The target is an SRPBCC family protein from Myxococcota: MARLEHRLDVDAPPEDALDLVGDFTILSDFHPQVAICDVEGDGVGATRALTLGDGSEAVERLVALHPDGYEYEHVAGQAPLTRYRGRVRVIPRGAGCTIIWSAEVHAERDEVKVVRRLLGLIETGAESAKRFLEG

The starting design is a 63-residue minibinder: MPTIIHLSDPDGSSLTFESDDPGLITEEELERLRAEARAEAEAILDEQFPEKLEAYRRKYRRR

Here is the predicted structure of the unmutated complex.
């Protein structure tokens, strides 16, 4: 079991950040490594089918909605059978906010490679969101 | 014993890594992986960000 927690300070109102990163359905609108985000369903239990820039595919399910964000889990994709649970949160910080993007993962093989991939996706997504919000 | 590694940067970015496997990754290795991930992210965003931002604003019209 490994856990990543990425934090990024953003000079934008928390409500603006929540409208962007707190929306399960629009990941491809701001994340440059996510080419397609096809959503089925509404609310908890909805799925997003992702096509990444390298052509790989993943399916994730919305498992919890919170006032400050959401939690999701991996359902299907290229990774070996792994447990993956992600969370996005936006926390006020003065007039701005902090975006917290975390993931828990258990991979049967090559867990360091899985961690590297997750770190790359989280880092790129969070920094893109910051540029959208501050830009 | 669980491994806990915390890395922070002056720009308001930080990363915490926790693992039940004490030999999974060293702090030095995690620092290298984070630096590589950040450099890759900056390169991708420098290339693609203006197009993504314009597409987002056009789709939602208020941004």
């Amino acid at each position: 079991m490994a856990r990543l927690e990425h934090r990024l300070d953003v000079d934008a109102p928390p409500e603006d950040a929540l409208d962007l990163v707190g929306d399960f359905t629009i990941l491809s609108d701001f994340h440059p490594q996510v080419a397609i985000c096809d959503v089925e369903g509404d609310g908890v239990g909805a799925t997003r089918a992702l096509t990444l820039g390298d052509g790989s595919e993943a399916v994730e399910r919305l498992v919890a909605l919170h006032p400050d964000g959401y939690e999701y889990e991996h359902v299907a994709g290229q990774a070996p059978l792994t447990r993956y649970r992600g969370r996005v949160r936006v926390i006020p910080r003065g007039a701005g906010c902090t975006i917290i993007w975390s993931a828990e993962v258990h991979a049967e093989r090559d867990e360091v490679k899985v961690v590297r991939r997750l770190l790359g996706l989280i880092e790129t997504g969070a920094e893109s969101a910051k540029r959208f919000l501050e830009g | 014993m669980p491994t806990i590694i915390h890395l922070s940067d002056p720009d308001g970015s930080s990363l915490t890594f926790e693992s039940d496997d004490p030999g999974l990754i060293t702090e030095e290795e995690l620092e290298r992986l984070r630096a590589e991930a950040r450099a890759e992210a900056e390169a991708i965003l420098d290339e693609q960000f203006p197009e993504k931002l314009e597409a987002y604003r056009r789709k939602y019209r208020r941004r």

The site combines a strand edge with a neighbouring helical surface. The binder's second strand pairs with the target's first through backbone hydrogen bonds to target Arg3, Glu5, Arg7 and Asp9. A long binder helix then runs past target Arg116, Glu123, Arg131 and Phe132 and reaches target Asp29.

All structures and effects described here are computed, and none has been confirmed by experiment. Each candidate adds mutations to the parent sequence, meaning the best binder so far.

## Candidate 1: E36D+A37S+R38Y+F49L

Should E36D+A37S+R38Y+F49L be made, recognition of the target is predicted to deteriorate. Binder Glu36 and Arg38 form salt bridges with target Arg116 and Glu123, respectively, which the shorter Asp36 and the uncharged Tyr38 both lose. Binder Ser37 trades packing against target Leu119 for a hydrogen bond to Glu123, while binder Leu49 still meets target Arg131 and Phe132. The lost charge pairs may explain the decline, and the parent sequence stays.

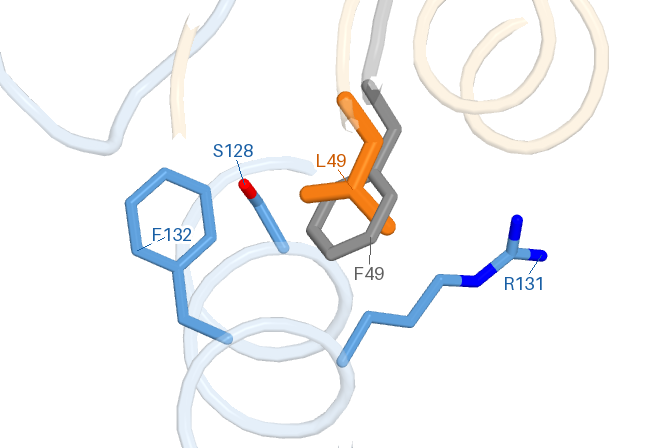
F49L beside target Ser128, Arg131 and Phe132, with the old side chain in gray, the new one in orange and target residues in blue. Each close-up shows one of several predicted models, with close polar atoms joined by dashes; the discussion ignores those that don't recur across predictions.

## Candidate 2: S14M+E18K+E36K+Y56W

Once S14M+E18K+E36K+Y56W is made, the binder is expected to grip more loosely than the parent sequence does. The strands stay paired, but E36K replaces the acidic partner of target Arg116 with a like charge. Binder Trp56 keeps the tyrosine's contact with target Leu20 and loses the one with Phe132. Either loss could contribute, and the set is dropped.

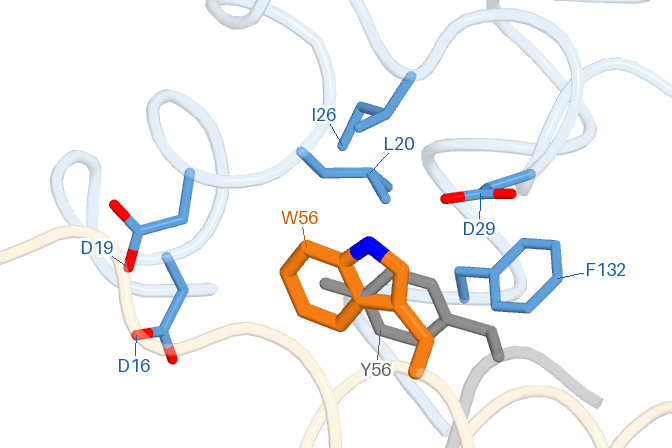
Y56W among target residues including Leu20, Ile26, Asp29 and Phe132.

## Candidate 3: E18I+L53Y

In comparison to the parent sequence, the binder carrying E18I+L53Y shows essentially no change in predicted affinity. Binder Ile18 keeps the backbone hydrogen bond to target Arg3 and adds some packing there. Binder Tyr53 rests against target Phe132, as the leucine does. Both mutations seem tolerated, but the parent sequence is retained.

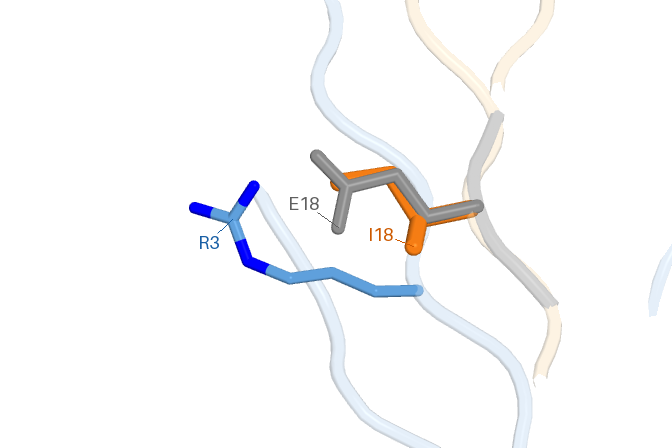
E18I next to target Arg3.

## Candidate 4: L33D+I44L+L45V+L53Y

With L33D+I44L+L45V+L53Y, recognition of the target is predicted to improve. Binder Leu33 simply lies against target Arg116, whereas Asp33 also forms a salt bridge with it. Binder Leu44 shifts from target Pro32 to Thr124 while keeping Gln33, and the smaller binder Val45 leaves Pro32 but still fits against target Glu127, Ser128 and Arg131.

The added charge pair is a plausible source of the gain, though it is not tested alone. All four mutations enter the parent sequence.

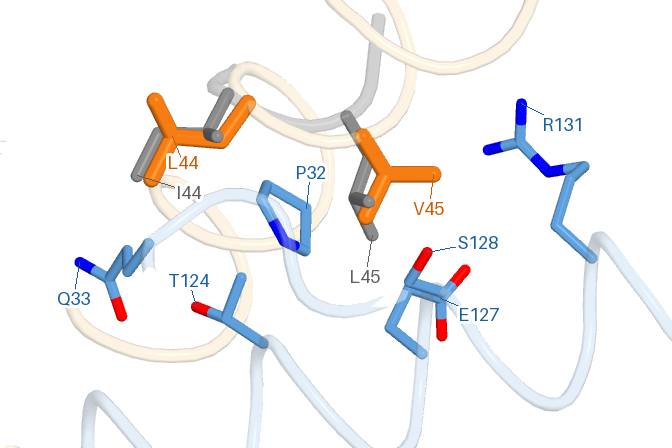
L45V and I44L with target Pro32, Gln33, Thr124, Glu127, Ser128 and Arg131.

## Candidate 5: E18Q+E29Q+L44H+K52E

Once E18Q+E29Q+L44H+K52E is made, the modelled grip is far looser than that of the parent sequence. Binder Lys52 donates a hydrogen bond to the backbone of target Ser28 and lays its long side chain against target Phe30, Pro32 and Phe132. Glutamate cannot donate that bond and finds no lasting contact. Binder His44 also trades target Gln33 and Thr124 for Pro32. Losing the lysine is a likely contributor, and the set is discarded.

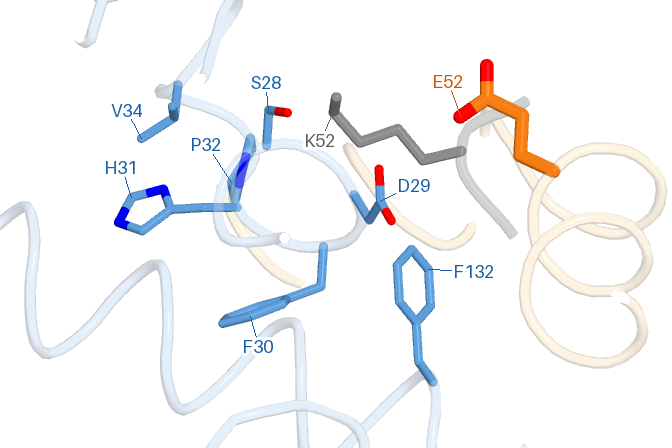
K52E near target Ser28, Phe30, Pro32 and Phe132.

## Candidate 6: S14D+E18D+D33Y+R63N

Compared with the parent sequence, S14D+E18D+D33Y+R63N shows a large loss of predicted affinity and is not kept. The binder cannot be placed reliably, so its new contacts are unknown. Aspartate generally suits strands poorly, which may matter at binder positions 14 and 18, and a tyrosine at binder position 33 cannot form the salt bridge to target Arg116.

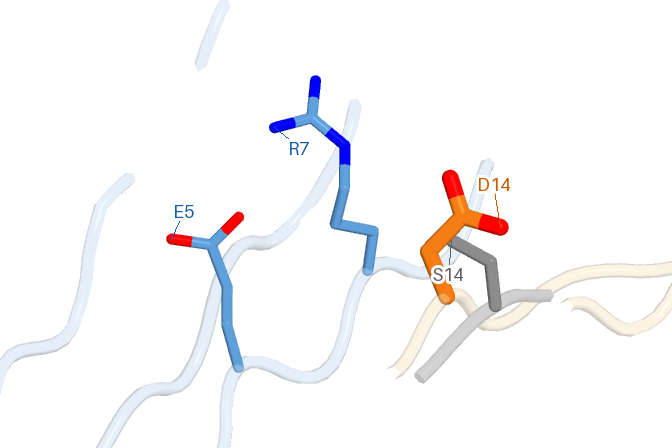
S14D laid onto the parent sequence's pose, beside target Glu5 and Arg7.

## Candidate 7: R38K+E42K

Should R38K+E42K be made, recognition is expected to improve. Binder Lys38 lies against target Glu123, as the arginine does in the parent sequence, and binder position 42 has no stable target contact before or after. The contacts therefore do not explain the gain. Added positive charge might suit the acidic stretch around target Glu123 and Glu127. Both mutations are carried forward.

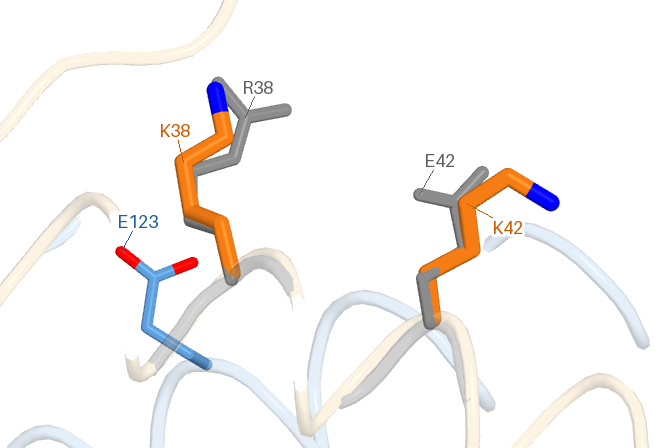
R38K and E42K shown with target Glu123.

## Candidate 8: L15I+D20N

With L15I+D20N in place, the binder is predicted to hold on about as tightly as the parent sequence does. Binder Ile15 keeps target Leu4 and Leu119 but loses His6. Binder Asn20 preserves the hydrogen bond to target Met1, which runs between backbones and needs no side-chain charge. Neither of these conservative mutations is adopted.

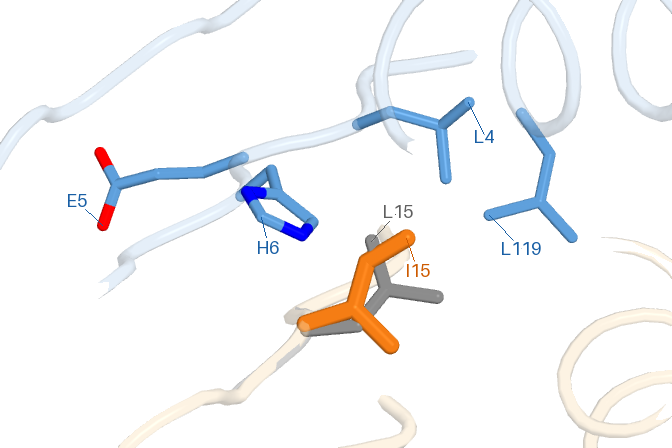
L15I with target Leu4, Glu5, His6 and Leu119.

## Candidate 9: M1Q+F17L+R34F+A37K

Relative to the parent sequence, the binder carrying M1Q+F17L+R34F+A37K shows a gain in computed affinity. Binder Phe34 gives up the arginine's salt bridge to target Glu123 and settles against target His6. Binder Lys37 spans target Leu119, Gly120 and Glu123, reaching further than alanine. Binder Leu17 keeps target Leu4 but loses Ala2 and Val115, and binder Gln1 stays off the interface.

The mutations may cooperate, with the ring adding packing while the lysine keeps a positive charge near target Glu123. All four join the parent sequence.

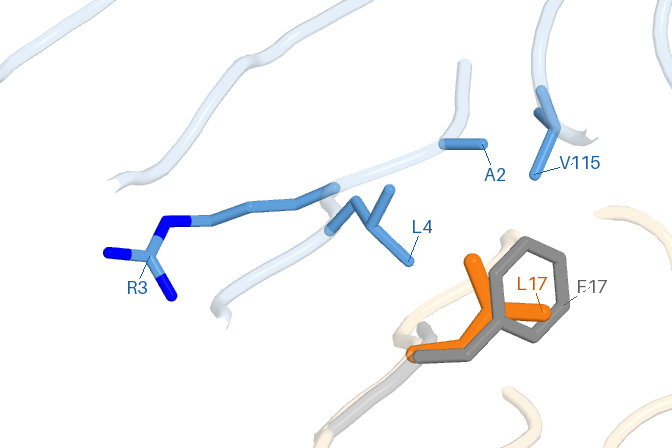
F17L beside target Ala2, Arg3, Leu4 and Val115.

## Candidate 10: S19I+K38Y

Should S19I+K38Y be made, predicted recognition deteriorates. Binder Tyr38 stays against target Glu123 and adds a hydrogen bond to Glu127. Binder Ile19 picks up target Glu111 and Val112, but binder Leu24 loses those same partners, and binder Leu15 loses target Leu4. The new contacts may not repay the displaced packing and the missing positive charge. The parent sequence stands.

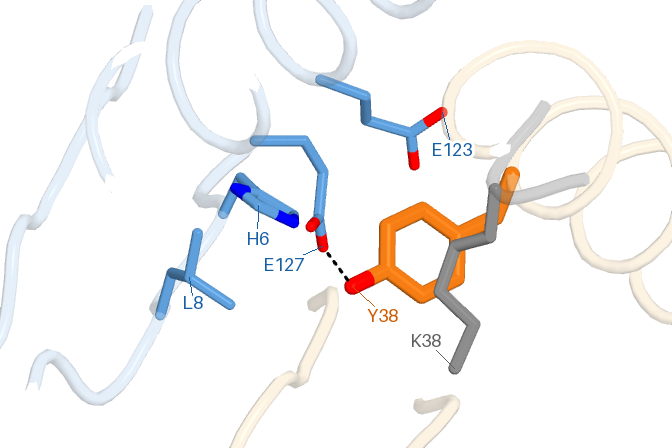
K38Y with target His6, Leu8, Glu123 and Glu127.

## Candidate 11: S14D+L24Y+K38Q+Y56H

Once S14D+L24Y+K38Q+Y56H is made, the binder is expected to grip far more loosely than the parent sequence, which is retained. No trustworthy arrangement of the complex emerges. In the parent sequence, binder Leu24 meets target Glu111 and Val112, and binder Tyr56 meets target Leu20 and Phe132. Altering both patches, along with the strand and binder Lys38, may disturb too much at once.

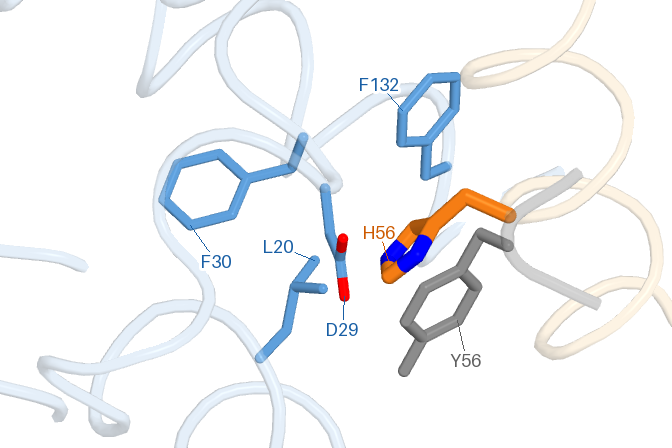
Y56H near target Leu20, Asp29, Phe30 and Phe132.

## Candidate 12: L17I+K38R

Against the parent sequence, L17I+K38R shows a loss of predicted affinity. Binder Arg38 gains a salt bridge to target Glu123, and binder Ile17 still touches target Leu4. Nearby, however, binder Leu15 loses target Leu4 and His6, and binder Phe34 also comes off His6. An extra salt bridge apparently cannot offset poorer packing along the strand, so the pair is dropped.

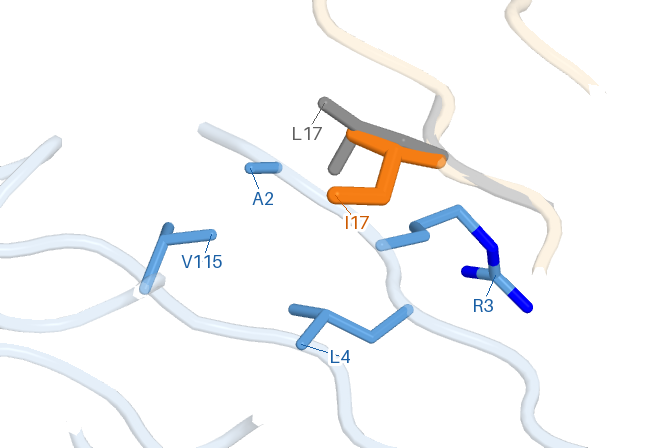
L17I beside target Ala2, Arg3, Leu4 and Val115.

## Candidate 13: I25Q+V45H

With I25Q+V45H, recognition is predicted to deteriorate sharply. Binder Gln25 loses the isoleucine's hydrophobic contact with target Val112 and only grazes Arg116. Binder His45 hydrogen-bonds to target Ser128 and meets Arg131 and Phe132, but leaves Glu127. Binder Leu15, Leu24 and Asp33 also shed contacts, suggesting that these more polar replacements shift the wider fit. Neither is kept.

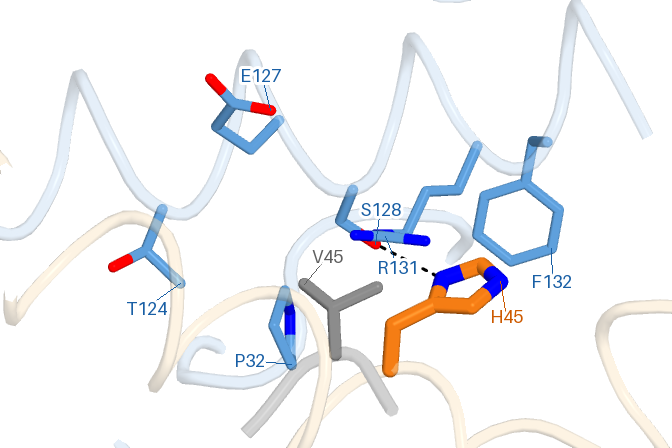
V45H among target residues including Glu127, Ser128, Arg131 and Phe132.

## Candidate 14: L15H+T16N+K38N+Y56L

After L15H+T16N+K38N+Y56L, the modelled grip is much weaker than that of the parent sequence, and the set is discarded. The binder's position is too uncertain to read contacts from. Histidine at binder position 15 may be too polar for target Leu4 and Leu119, and leucine at binder position 56 may cover target Leu20 and Phe132 less well than tyrosine.

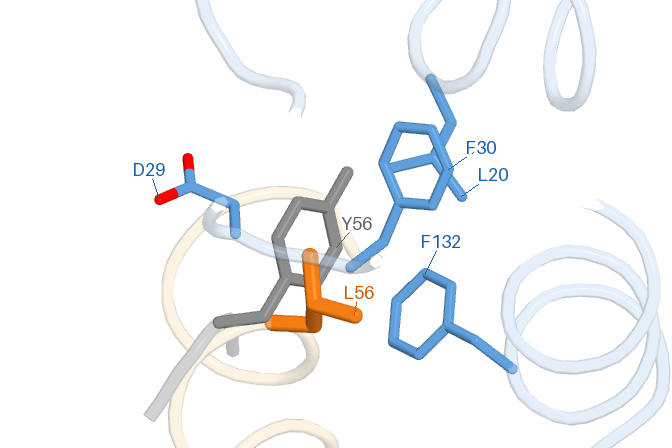
Y56L with target Leu20, Asp29, Phe30 and Phe132.

## Candidate 15: G12A+E18I+V45A+Q48S

In comparison to the parent sequence, G12A+E18I+V45A+Q48S shows a steep loss of computed affinity, with no dependable model of the complex. Shortening binder Val45 and Gln48 could remove packing around target Ser128 and the hydrogen bond to the backbone of target Pro32. Replacing binder Gly12 could also strain its pairing with target Asp9. E18I, tolerated in candidate 3, is a less likely cause. The parent sequence is unchanged.

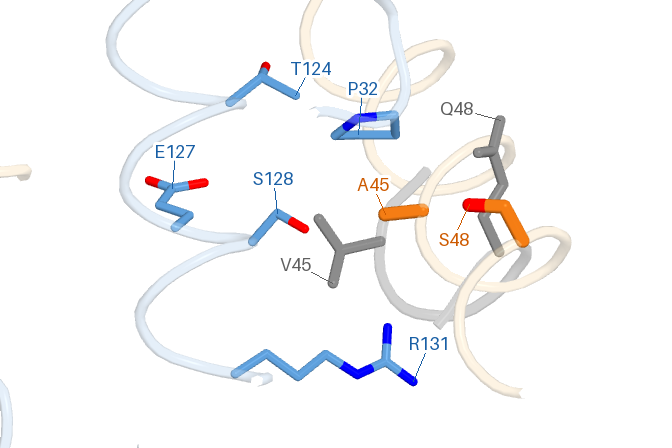
V45A and Q48S with target Pro32, Thr124, Glu127, Ser128 and Arg131.

## Candidate 16: F34E+D46P+F49A+Y60M

Should F34E+D46P+F49A+Y60M be made, recognition is expected to become far worse. Binder Glu34 leaves target His6 and puts a negative charge near target Glu123. Binder Pro46 loses the salt bridge to target Arg131 and may distort the helix, while binder Ala49 scarcely reaches target Phe132. Binder Met60 trades a hydrogen bond to target Asp29 for contact with target Asp19. Any of these could hurt, and none is adopted.

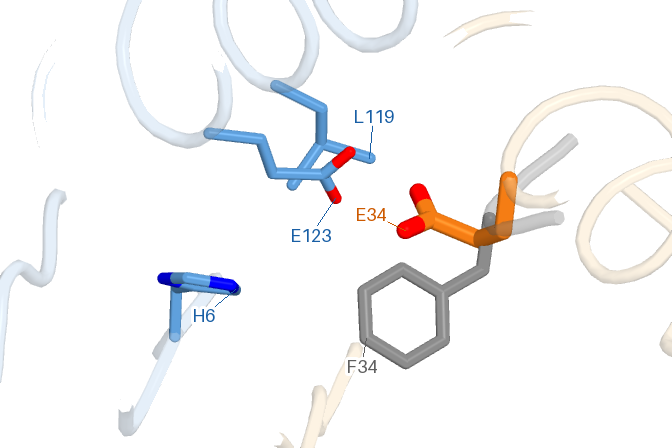
F34E near target His6, Leu119 and Glu123.

## Candidate 17: G12N+T16K+L44H+Y56H

Once G12N+T16K+L44H+Y56H is made, the binder is predicted to hold far more loosely than the parent sequence, which remains in place. How this variant would sit is unresolved. Two strand-pairing positions change, and histidines replace binder Leu44, against target Pro32 and Gln33, and binder Tyr56, against target Leu20 and Phe132. Weaker hydrophobic packing is one possible reason.

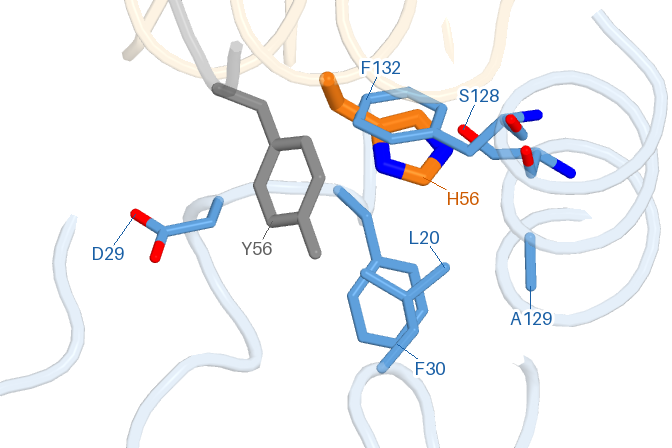
Y56H laid onto the parent sequence's pose, near target Leu20, Asp29, Phe30 and Phe132.

## What the predictions favor

The best design overall combines candidates 4, 7 and 9: QPTIIHLSDPDGSSLTLESDDPGLITEEELERDFAEKKAEAKALVDEQFPEKYEAYRRKYRRR

It carries M1Q+F17L+L33D+R34F+A37K+R38K+E42K+I44L+L45V+L53Y. It is predicted to bind far better than the starting design, and its interface is modelled with confidence.

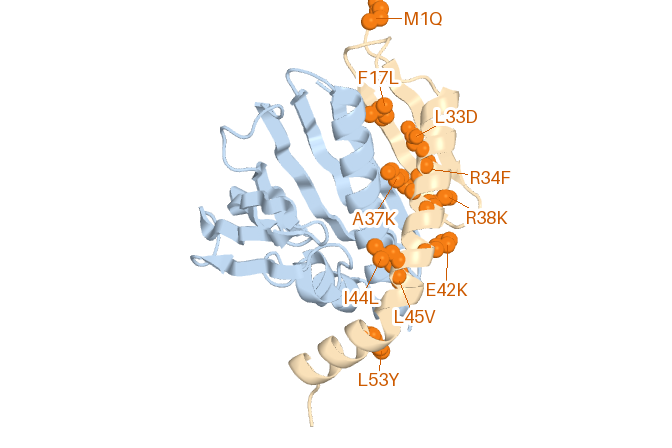
The final complex, with the target in pale blue, the binder in pale orange and side chains that differ from the start as orange spheres.

Because the mutations come in groups, preferences at single positions are inferences. Along the strand, the predictions favor intact backbone pairing at binder positions 12, 14, 16, 18 and 20, backed by hydrophobic side chains. Binder Leu15, Leu17 and Phe34 together cover target Leu4, His6 and Leu119, while binder Leu24 and Ile25 cover target Val112.

Along the helix, they favor complementary charges: binder Asp33 and Asp46 opposite target Arg116 and Arg131, binder Lys37 and Lys38 near target Glu123, and binder Lys59 at target Asp29. Aliphatic side chains suit binder positions 44 and 45, and the aromatic binder residues Phe49, Tyr53 and Tyr56 gather around target Phe132, although leucine appears to serve about as well at 53. Binder Gln48, Lys52 and Tyr60 supply hydrogen bonds to target Pro32, Ser28 and Asp29, respectively.

The predictions disfavor sets that put acids at binder positions 14, 34 or 52, histidines at packing positions 15, 44, 45 or 56, alanines at 45 or 49, or proline in the helix. They favor a new hydrogen bond or salt bridge when the surrounding hydrophobic packing survives it.